# Shaping an antibody against TusB

Our target is TusB, a sulfurtransferase complex subunit from Oceanospirillaceae. The site spans helices, strands and loops, mixing hydrophobic side chains with charges of both signs.

Here is the target: MIVHTLFSDSPDTLSQVVAALLPGDVVLLAGDGCYQNARAKQVTPDADLFMLIEDARVRGVNDATARLISDTEWVTLTAESQQVMSWF

And here is our starting antibody Fv: VH: QVQLVQSGSEVKKPGASVKVSCKASGYTFTDYYISWVRQAPGQGLEWMGWIDIDYDIIKYGNNLQGRVTVTTDTSTATAYMEVRSLTSDDTAVYYCARGSFEDDEKPFDVWGQGTLVTVSS VL: DVVMTQSPLSLPVTLGQPASISCRSSQSLQLISLGTFLNWFQQRPGQSPRRLIYKASNRASGVPDRFSGSGSGTTFTLKISRVEAEDVGIYYCMQDLDQPYTFGQGTKVEIK

Folding the sequences together gives this model.
């Protein structure tokens, strides 16, 4: 399982994540990636989709369709993954 | 000492509204969300919704959306829940409970004492 | 909505004997490496609920070690190794994986 962490609000970067996504991989919205919350849900309907609650809070993203997770859950998710891919 | 202290019992007529308060103490109010849960007499527990205070995210349970409003007053560390257009089916004990996104503080780690709301004609 | 089904709904017990309560969910409560989102609550007569177990098997602070939780996927068990008089009440399982959060029907434990 690979954790694809999206840091960018660019639709092109989200499209790159979708192209790299394999069955069983997850998508994590972090930083400015939180602004793509609704779009990410539409284009990754079969993947687990997460968003960091602190990053969403500071950005005022309150239409969370992604599952909100804590920093502690972020550590667990990445520690148990085979690989983390970061997308800017 | 972490506490949630709720307002006293109320008797209401059908069609009225009720507003239950839940005053928090012993912790930083804005670090936790507040959930509302009700229990009809002799029945189980039903989640009504929650509010993330700092983030202003509000979610409601499926059966009560449209009649329930949750609010907070951070200056008094108090959460409120209002139920409008009451019917006899709304007779229940109403609880507030706190939680956070940390594993050992996830939903409902601390509960208020409950507020009985009786709706009778 | 995730349906939570408890059995039995009524559990008469003898003091000092073990007790076991089952809970079944309509879908898996496991969320990849993040754990199993199943909780157990105790409600003593006339009191508000109290959390006993979180994430299926973790005992909450201040809960006696005679309480234990187990299970995974869709099937879960709460055990009381030796029932004491203070254990009388209603026990609920509850899932916090998907909103709306949902409870089982409750299991009333009473001394026979």
């Amino acid at each position: 399982m690979i954790v694809h962490t999206l840091f960018s609000d660019s639709p092109d970067t989200l499209s790159q994540v979708v192209a790299a996504l394999l069955p069983g991989d997850v998508v994590l919205l972090a930083g400015d990636g939180c602004y793509q919350n609704a779009r990410a849900k539409q284009v990754t309907p079969d993947a687990d989709l997460f968003m960091l609650i602190e990053d969403a809070r500071v950005r005022g993203v309150n239409d969370a369709t992604a599952r909100l997770i804590s920093d502690t859950e972020w550590v667990t998710l990445t520690a148990e993954s085979q690989q983390v891919m970061s997308w800017f | 000492q972490v506490q949630l202290v709720q307002s006293g019992s109320e008797v209401k007529k059908p069609g009225a509204s009720v507003k239950v308060s839940c005053k928090a103490s012993g912790y930083t109010f804005t670090d936790y969300y507040i959930s509302w849960v009700r229990q009809a007499p002799g029945q189980g527990l039903e989640w009504m919704g929650w509010i993330d205070i700092d983030y202003d995210i509000i979610k409601y349970g499926n059966n009560l959306q449209g009649r329930v409003t949750v609010t907070t007053d951070t200056s008094t560390a108090t959460a409120y829940m209002e139920v409008r257009s009451l019917t006899s089916d709304d007779t229940a004990v109403y609880y507030c409970a706190r939680g956070s996104f940390e594993d050992d503080e996830k939903p409902f780690d601390v509960w208020g004492q409950g507020t009985l709301v009786t709706v009778s004609s | 909505d995730v349906v939570m089904t408890q059995s039995p709904l009524s559990l008469p017990v003898t003091l000092g004997q073990p007790a076991s309560i089952s809970c079944r969910s309509s879908q898996s409560l496991q969320l990849i490496s993040l754990g199993t989102f199943l909780n157990w609550f105790q409600q003593r007569p006339g009191q508000s609920p109290r959390r006993l177990i979180y994430k299926a098997s973790n005992r909450a602070s201040g809960v006696p070690d005679r309480f234990s939780g187990s299970g995974s996927g869709t099937t879960f068990t709460l055990k009381i190794s030796r029932v004491e008089a203070e254990d009388v009440g209603i026990y609920y399982c509850m899932q916090d994986l998907d909103q709306p959060y949902t409870f089982g029907q409750g299991t009333k434990v009473e001394i026979k």

Each chain is numbered sequentially. Antibody residues are labelled heavy or light, and all others belong to TusB. Every structure and binding effect here is computed, and none has been tested experimentally.

## The two flanks of the site

Our first candidate combines heavy Y55E+I57P+D103L with light S33M. Heavy Tyr55 lies against Ala56, Arg57, Val61 and Asn62, hydrogen bonding to the Val61 backbone, while heavy Ile57 grazes Asn62 and Leu68. Heavy Asp103 sits near the like-charged Glu73, and light Ser33 meets Glu80.

Here's the takeaway: predicted binding deteriorates sharply. No reliable pose emerges. Losing the tyrosine's broad surface may hurt, but any of the swaps could be responsible.

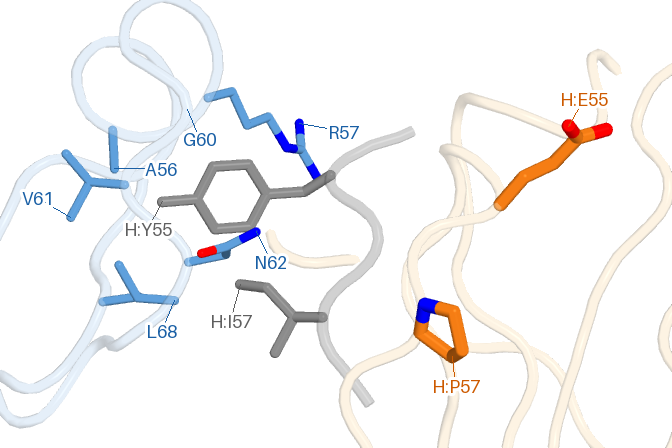
Heavy Y55E+I57P, overlaid on the earlier pose near Ala56, Arg57, Val61 and Asn62, with old side chains gray, new ones orange and target residues blue. The close-ups each come from a single predicted structure, whose polar contacts are dashed; the text goes by what most predictions agree on, which may be fewer bonds.

Next, heavy K59I and light L31D. The lysine only brushes Ala64, and the leucine rests on Phe50 and Arg67.

The model's output is severely impaired binding, again without a dependable pose. Aspartate might seem a partner for Arg67, but it probably suits the Phe50 ring poorly.

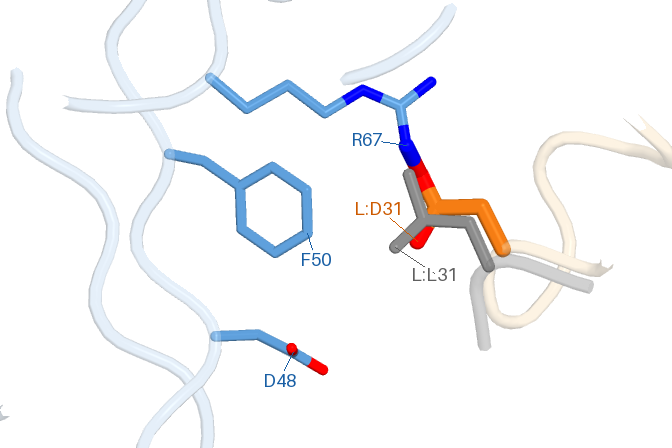
Light L31D beside Asp48, Phe50 and Arg67.

Now take heavy D56S+D103Y with light L34H+L97F. Heavy Asp56 skims Asn62, and heavy Asp103 neighbours Glu73. Light Leu34 nestles among Phe50, Glu73, Thr76 and Leu77, and the backbone of light Leu97 hydrogen bonds to Arg67.

The model says this greatly weakens the interface, and it cannot place the antibody with confidence. One suspect is the polar histidine on a largely hydrophobic patch.

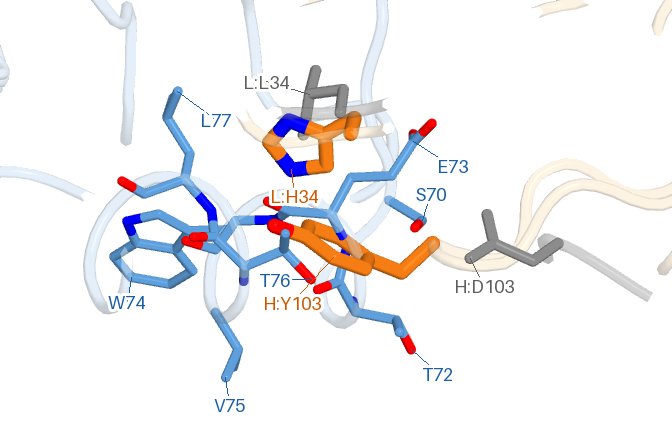
Light L34H and heavy D103Y, overlaid on the earlier pose near Thr72, Glu73, Thr76 and Leu77.

Light L34I+L97Q revisits the same two leucines, one on the Phe50 patch and one bonded to Arg67.

The takeaway is weaker predicted binding, with an uncertain pose. Isoleucine is just as hydrophobic but branches nearer the backbone, so shape may matter, unless the glutamine is to blame.

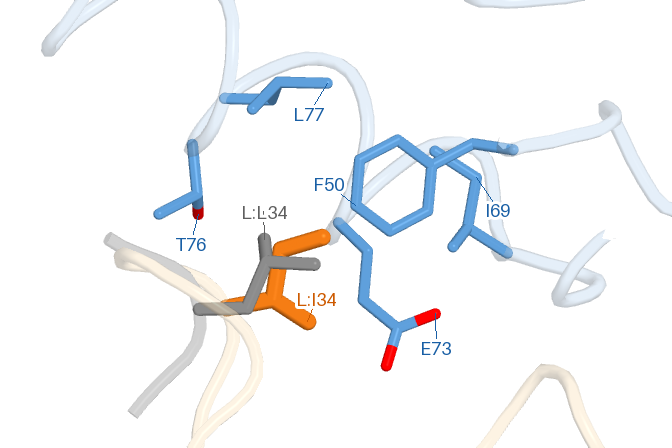
Light L34I among Phe50, Glu73, Thr76 and Leu77.

## The CDR3 loops and light CDR1

Heavy P107K and light Q99P change one residue in each CDR3, neither in steady contact with TusB.

Here the model gives improved binding. The new residues make no steady contact either, and heavy Lys106 loses its salt bridge to Glu73. Contacts don't explain the gain, though moving prolines could reshape the loops. We carry both swaps forward.

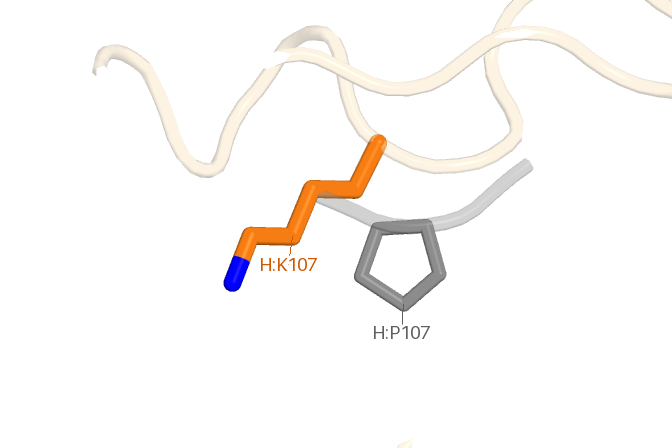
Heavy P107K, with no target residue close enough to draw.

On that background comes light I32P alone, replacing an isoleucine that leans on Phe50 and Leu77.

The model says it weakens the interface. Proline only skims Met1, Asp48 and Leu77. Light Ser33 gains Leu77 and a hydrogen bond to Glu80, but light Leu34 lets go of Leu77. In this setting, the lost hydrophobic contact seems to outweigh the gains.

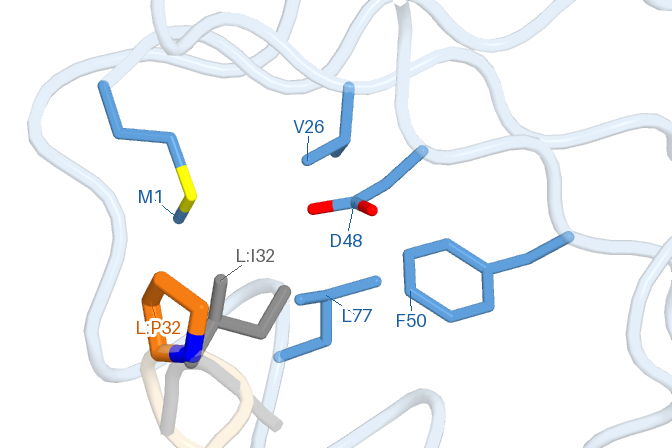
Light I32P amid Met1, Asp48, Phe50 and Leu77.

The next candidate is light I32P+D96E+L97V with heavy I53V. Light Ile32 touches Phe50 and Leu77, and light Leu97 touches and hydrogen bonds to Arg67. Light Asp96 and heavy Ile53 have no lasting contacts.

Here's the takeaway: predicted binding improves. Proline now settles against Val26 and Asp48, and light Glu96 takes over the backbone bond to Arg67. Light Leu31 and Leu34 shed some contacts, but heavy Trp50 and Ile57 reach Ala64, and heavy Ile58 bonds to Asn62, backbone to backbone. The antibody seems to sit differently, so proline's value apparently depends on its company. With all four swaps, this becomes the best design so far.

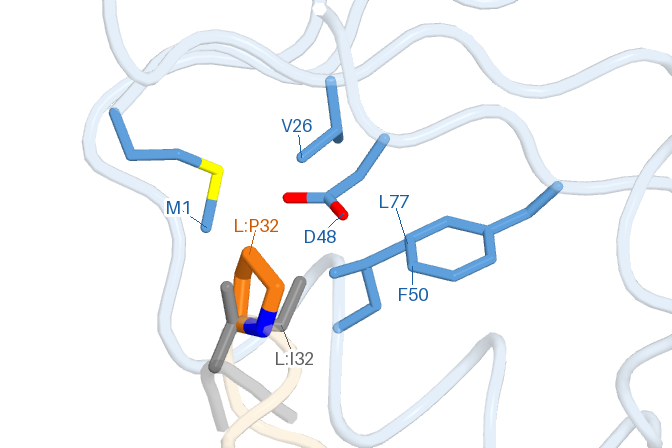
Light I32P with Val26, Asp48, Phe50 and Leu77.

## Heavy CDR2 and the surroundings of Arg67

Consider heavy Y55W+I57L+K107F with light F37Y. Heavy Tyr55 now rests on Arg57, and heavy Ile57 on Arg57, Ala64 and Leu68. Heavy Lys107 is near the like-charged Arg67, which light Phe37 touches.

The output is much poorer predicted binding. Tryptophan spreads from Ile53 to Leu68, and the new tyrosine hydrogen bonds to Glu73. But heavy Leu57 touches only Asn62, and both the Asn62 backbone bond and heavy Trp50's hold on Ala64 disappear. Added bulk may be displacing the loop.

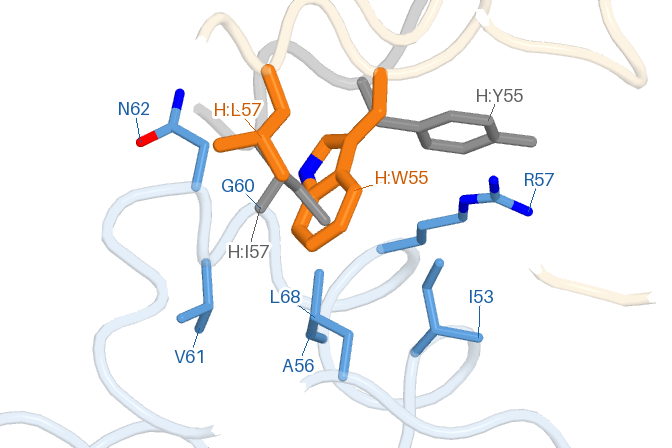
Heavy Y55W+I57L near Ile53, Arg57, Val61, Asn62 and Leu68.

With heavy D56L and light L31N, we replace an aspartate that grazes Asn62 and a leucine lying along Arg67.

The model says the interface weakens greatly. The new leucine still only grazes Asn62. Asparagine leaves Arg67 to touch Phe50 and hydrogen bond to Asp48, while heavy Ile57 loses Ala64 and Leu68. Gains on the light side may be costing the heavy side its grip.

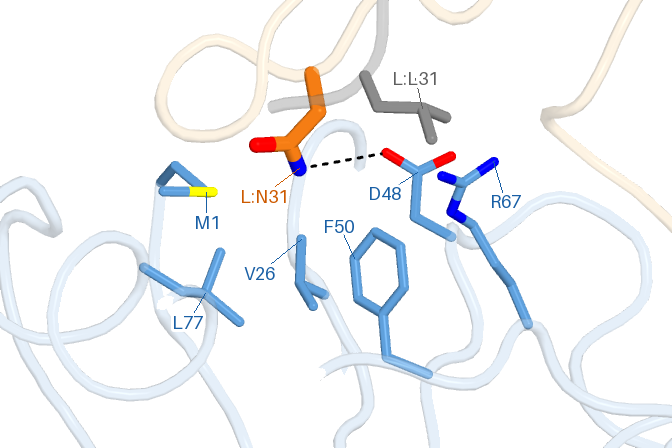
Light L31N near Asp48, Phe50 and Arg67.

## The Leu77 and Glu80 edge, and the loops across from it

Now heavy I58L+E102F with light S33R+F37H. Heavy Ile58 makes the Asn62 backbone bond, and heavy Glu102 is near the like-charged Glu54. Light Ser33 touches Thr76, Leu77 and Glu80, hydrogen bonding to the last, and light Phe37 meets Arg67.

The takeaway is a steep fall in predicted binding, with no trustworthy pose. Arginine could in principle pair with Glu80, but may be too large here. We can't separate it from its companions.

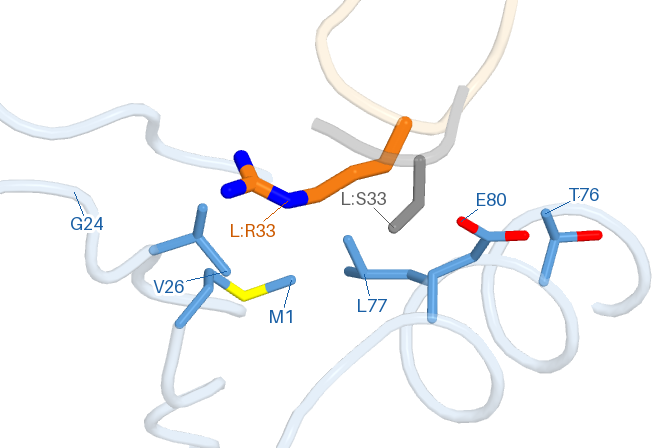
Light S33R near Thr76, Leu77 and Glu80.

Light S33A simply removes that serine's hydroxyl, the group able to bond with Glu80.

The model's output is improved binding. Alanine keeps Leu77 and Glu80, and light Leu34 regains Thr76, although heavy Ile57 loses Ala64. An exposed hydrogen bond competes with water, so a small nonpolar group beside Leu77 is plausibly worth more. We keep this swap.

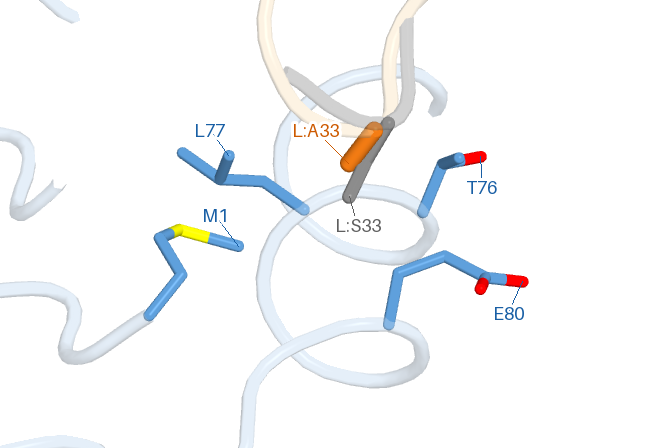
Light S33A beside Thr76, Leu77 and Glu80.

Next is heavy Y55L+I57T+F101L with light A33Y. Heavy Tyr55 contacts Arg57, heavy Ile57 contacts Asn62 and Leu68, and heavy Phe101 covers Ile53 and Leu68. The alanine sits by Leu77 and Glu80.

The model says this badly weakens the interface. The light tyrosine extends to Ser81, but the smaller residues at heavy 57 and 101 both give up Leu68, and heavy Trp50 loses Ala64. Uncovering that hydrophobic patch is a likely cost.

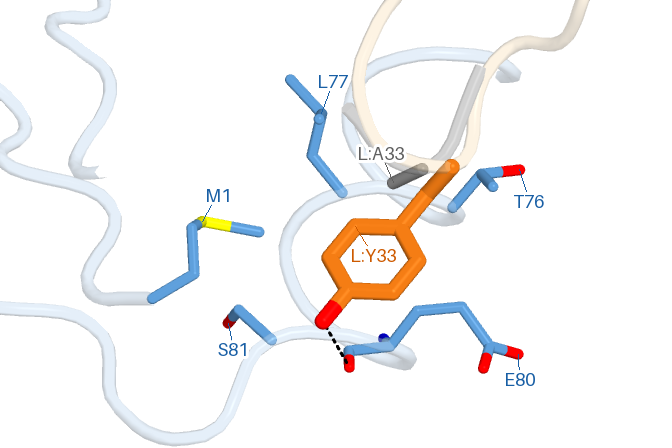
Light A33Y near Leu77, Glu80 and Ser81.

Then we have heavy Y55L+I58A+F101W with light L31F. The old residues hold, respectively, Arg57, the Asn62 backbone, the Ile53 and Leu68 pair, and Arg67.

Predicted binding deteriorates sharply. Tryptophan keeps its partners and adds a backbone bond to Ser70, and phenylalanine adds Asp48 and Phe50. Yet the Asn62 bond goes, heavy Ile57 leaves Leu68, and light Pro32 leaves Val26 and Asp48. The bigger rings may be displacing useful contacts.

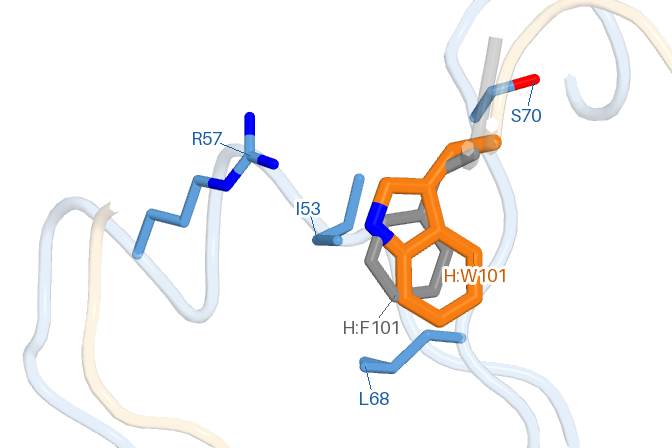
Heavy F101W with Ile53, Arg57, Leu68 and Ser70.

Heavy E102D joins light P32G+A33N+Y101F. Heavy Glu102 is near Glu54, light Pro32 meets Val26 and Asp48, light Ala33 meets Leu77 and Glu80, and light Tyr101 brushes Arg67.

The model returns severely impaired binding. The Glu54 repulsion disappears, glycine bonds to Asp48, and asparagine bonds to the Leu77 and Glu80 backbones. However, the Val26 contact is gone, and heavy Ile57 again loses Leu68. Glycine's flexibility may also loosen the loop.

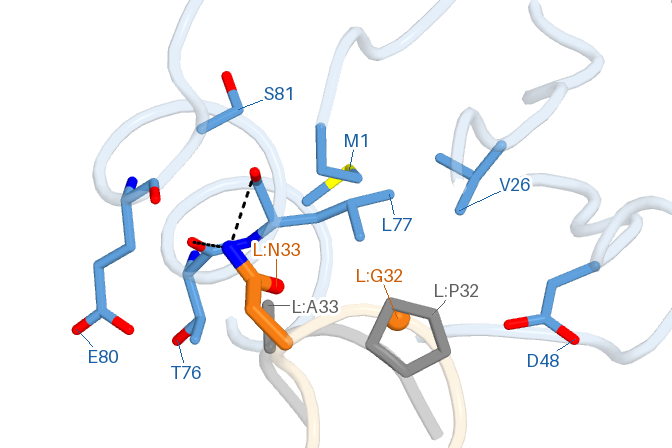
Light P32G+A33N near Val26, Asp48, Leu77 and Glu80.

Heavy I58K and light E96D change two residues that bond through their backbones, to Asn62 and Arg67 respectively.

The model says the interface weakens greatly. Both bonds fade to glancing contacts, heavy Trp50 loses Ala64, and heavy Ile57 loses Leu68. Side chains probably help position these backbones.

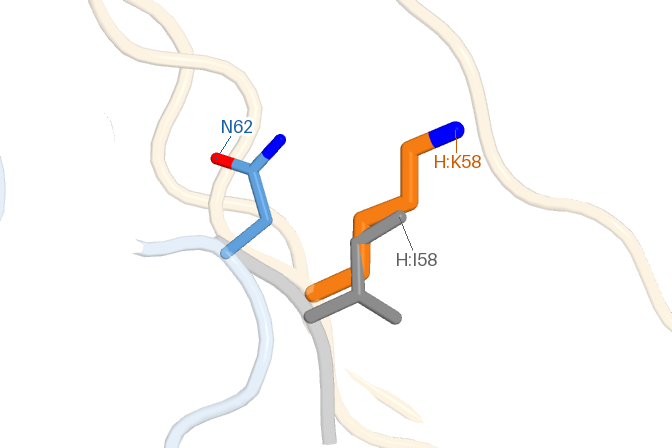
Heavy I58K beside Asn62.

## What TusB asks of a binder

The overall best design carries heavy I53V+P107K and light I32P+S33A+D96E+L97V+Q99P. Its modelled interface is confident, and its predicted binding is far better than at the start.

Its sequence is: VH: QVQLVQSGSEVKKPGASVKVSCKASGYTFTDYYISWVRQAPGQGLEWMGWIDVDYDIIKYGNNLQGRVTVTTDTSTATAYMEVRSLTSDDTAVYYCARGSFEDDEKKFDVWGQGTLVTVSS VL: DVVMTQSPLSLPVTLGQPASISCRSSQSLQLPALGTFLNWFQQRPGQSPRRLIYKASNRASGVPDRFSGSGSGTTFTLKISRVEAEDVGIYYCMQEVDPPYTFGQGTKVEIK

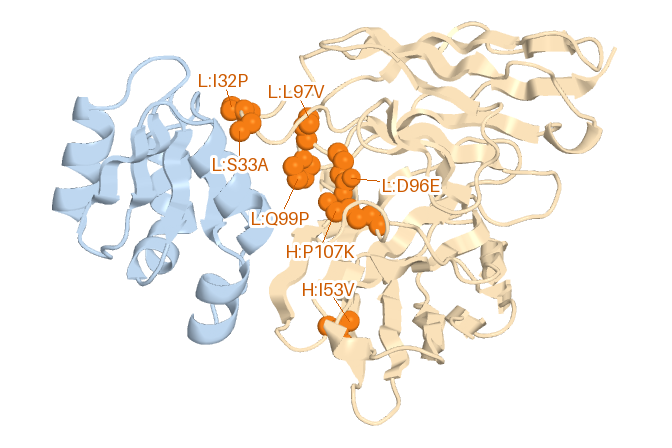
The final complex, with TusB pale blue, the antibody pale orange and changed side chains as orange spheres.

On the heavy side, the predictions favor hydrophobic cover for Ile53, Ala64 and Leu68, supplied by heavy Trp50, Ile57 and Phe101. They favor keeping heavy Ile58 for its backbone bond to Asn62. Arg57 is held by heavy Tyr55 and a salt bridge from heavy Asp52, a residue that is never varied.

On the light side, they favor leucine at 34 against Phe50 and Thr76, a small nonpolar residue at 33 beside Leu77, and proline at 32, though only with its accompanying swaps. Arg67 lies against light Leu31 and Phe37 and bonds to the backbone of light Glu96.

They disfavor combinations that uncover Leu68, break those backbone bonds, or trade snug hydrophobic residues for polar or bulkier ones, although individual blame is mostly unresolved. Like charges remain near Glu54, Arg67 and Glu73, and in these models neither relieving a repulsion nor adding a hydrogen bond is reason enough to prefer a design.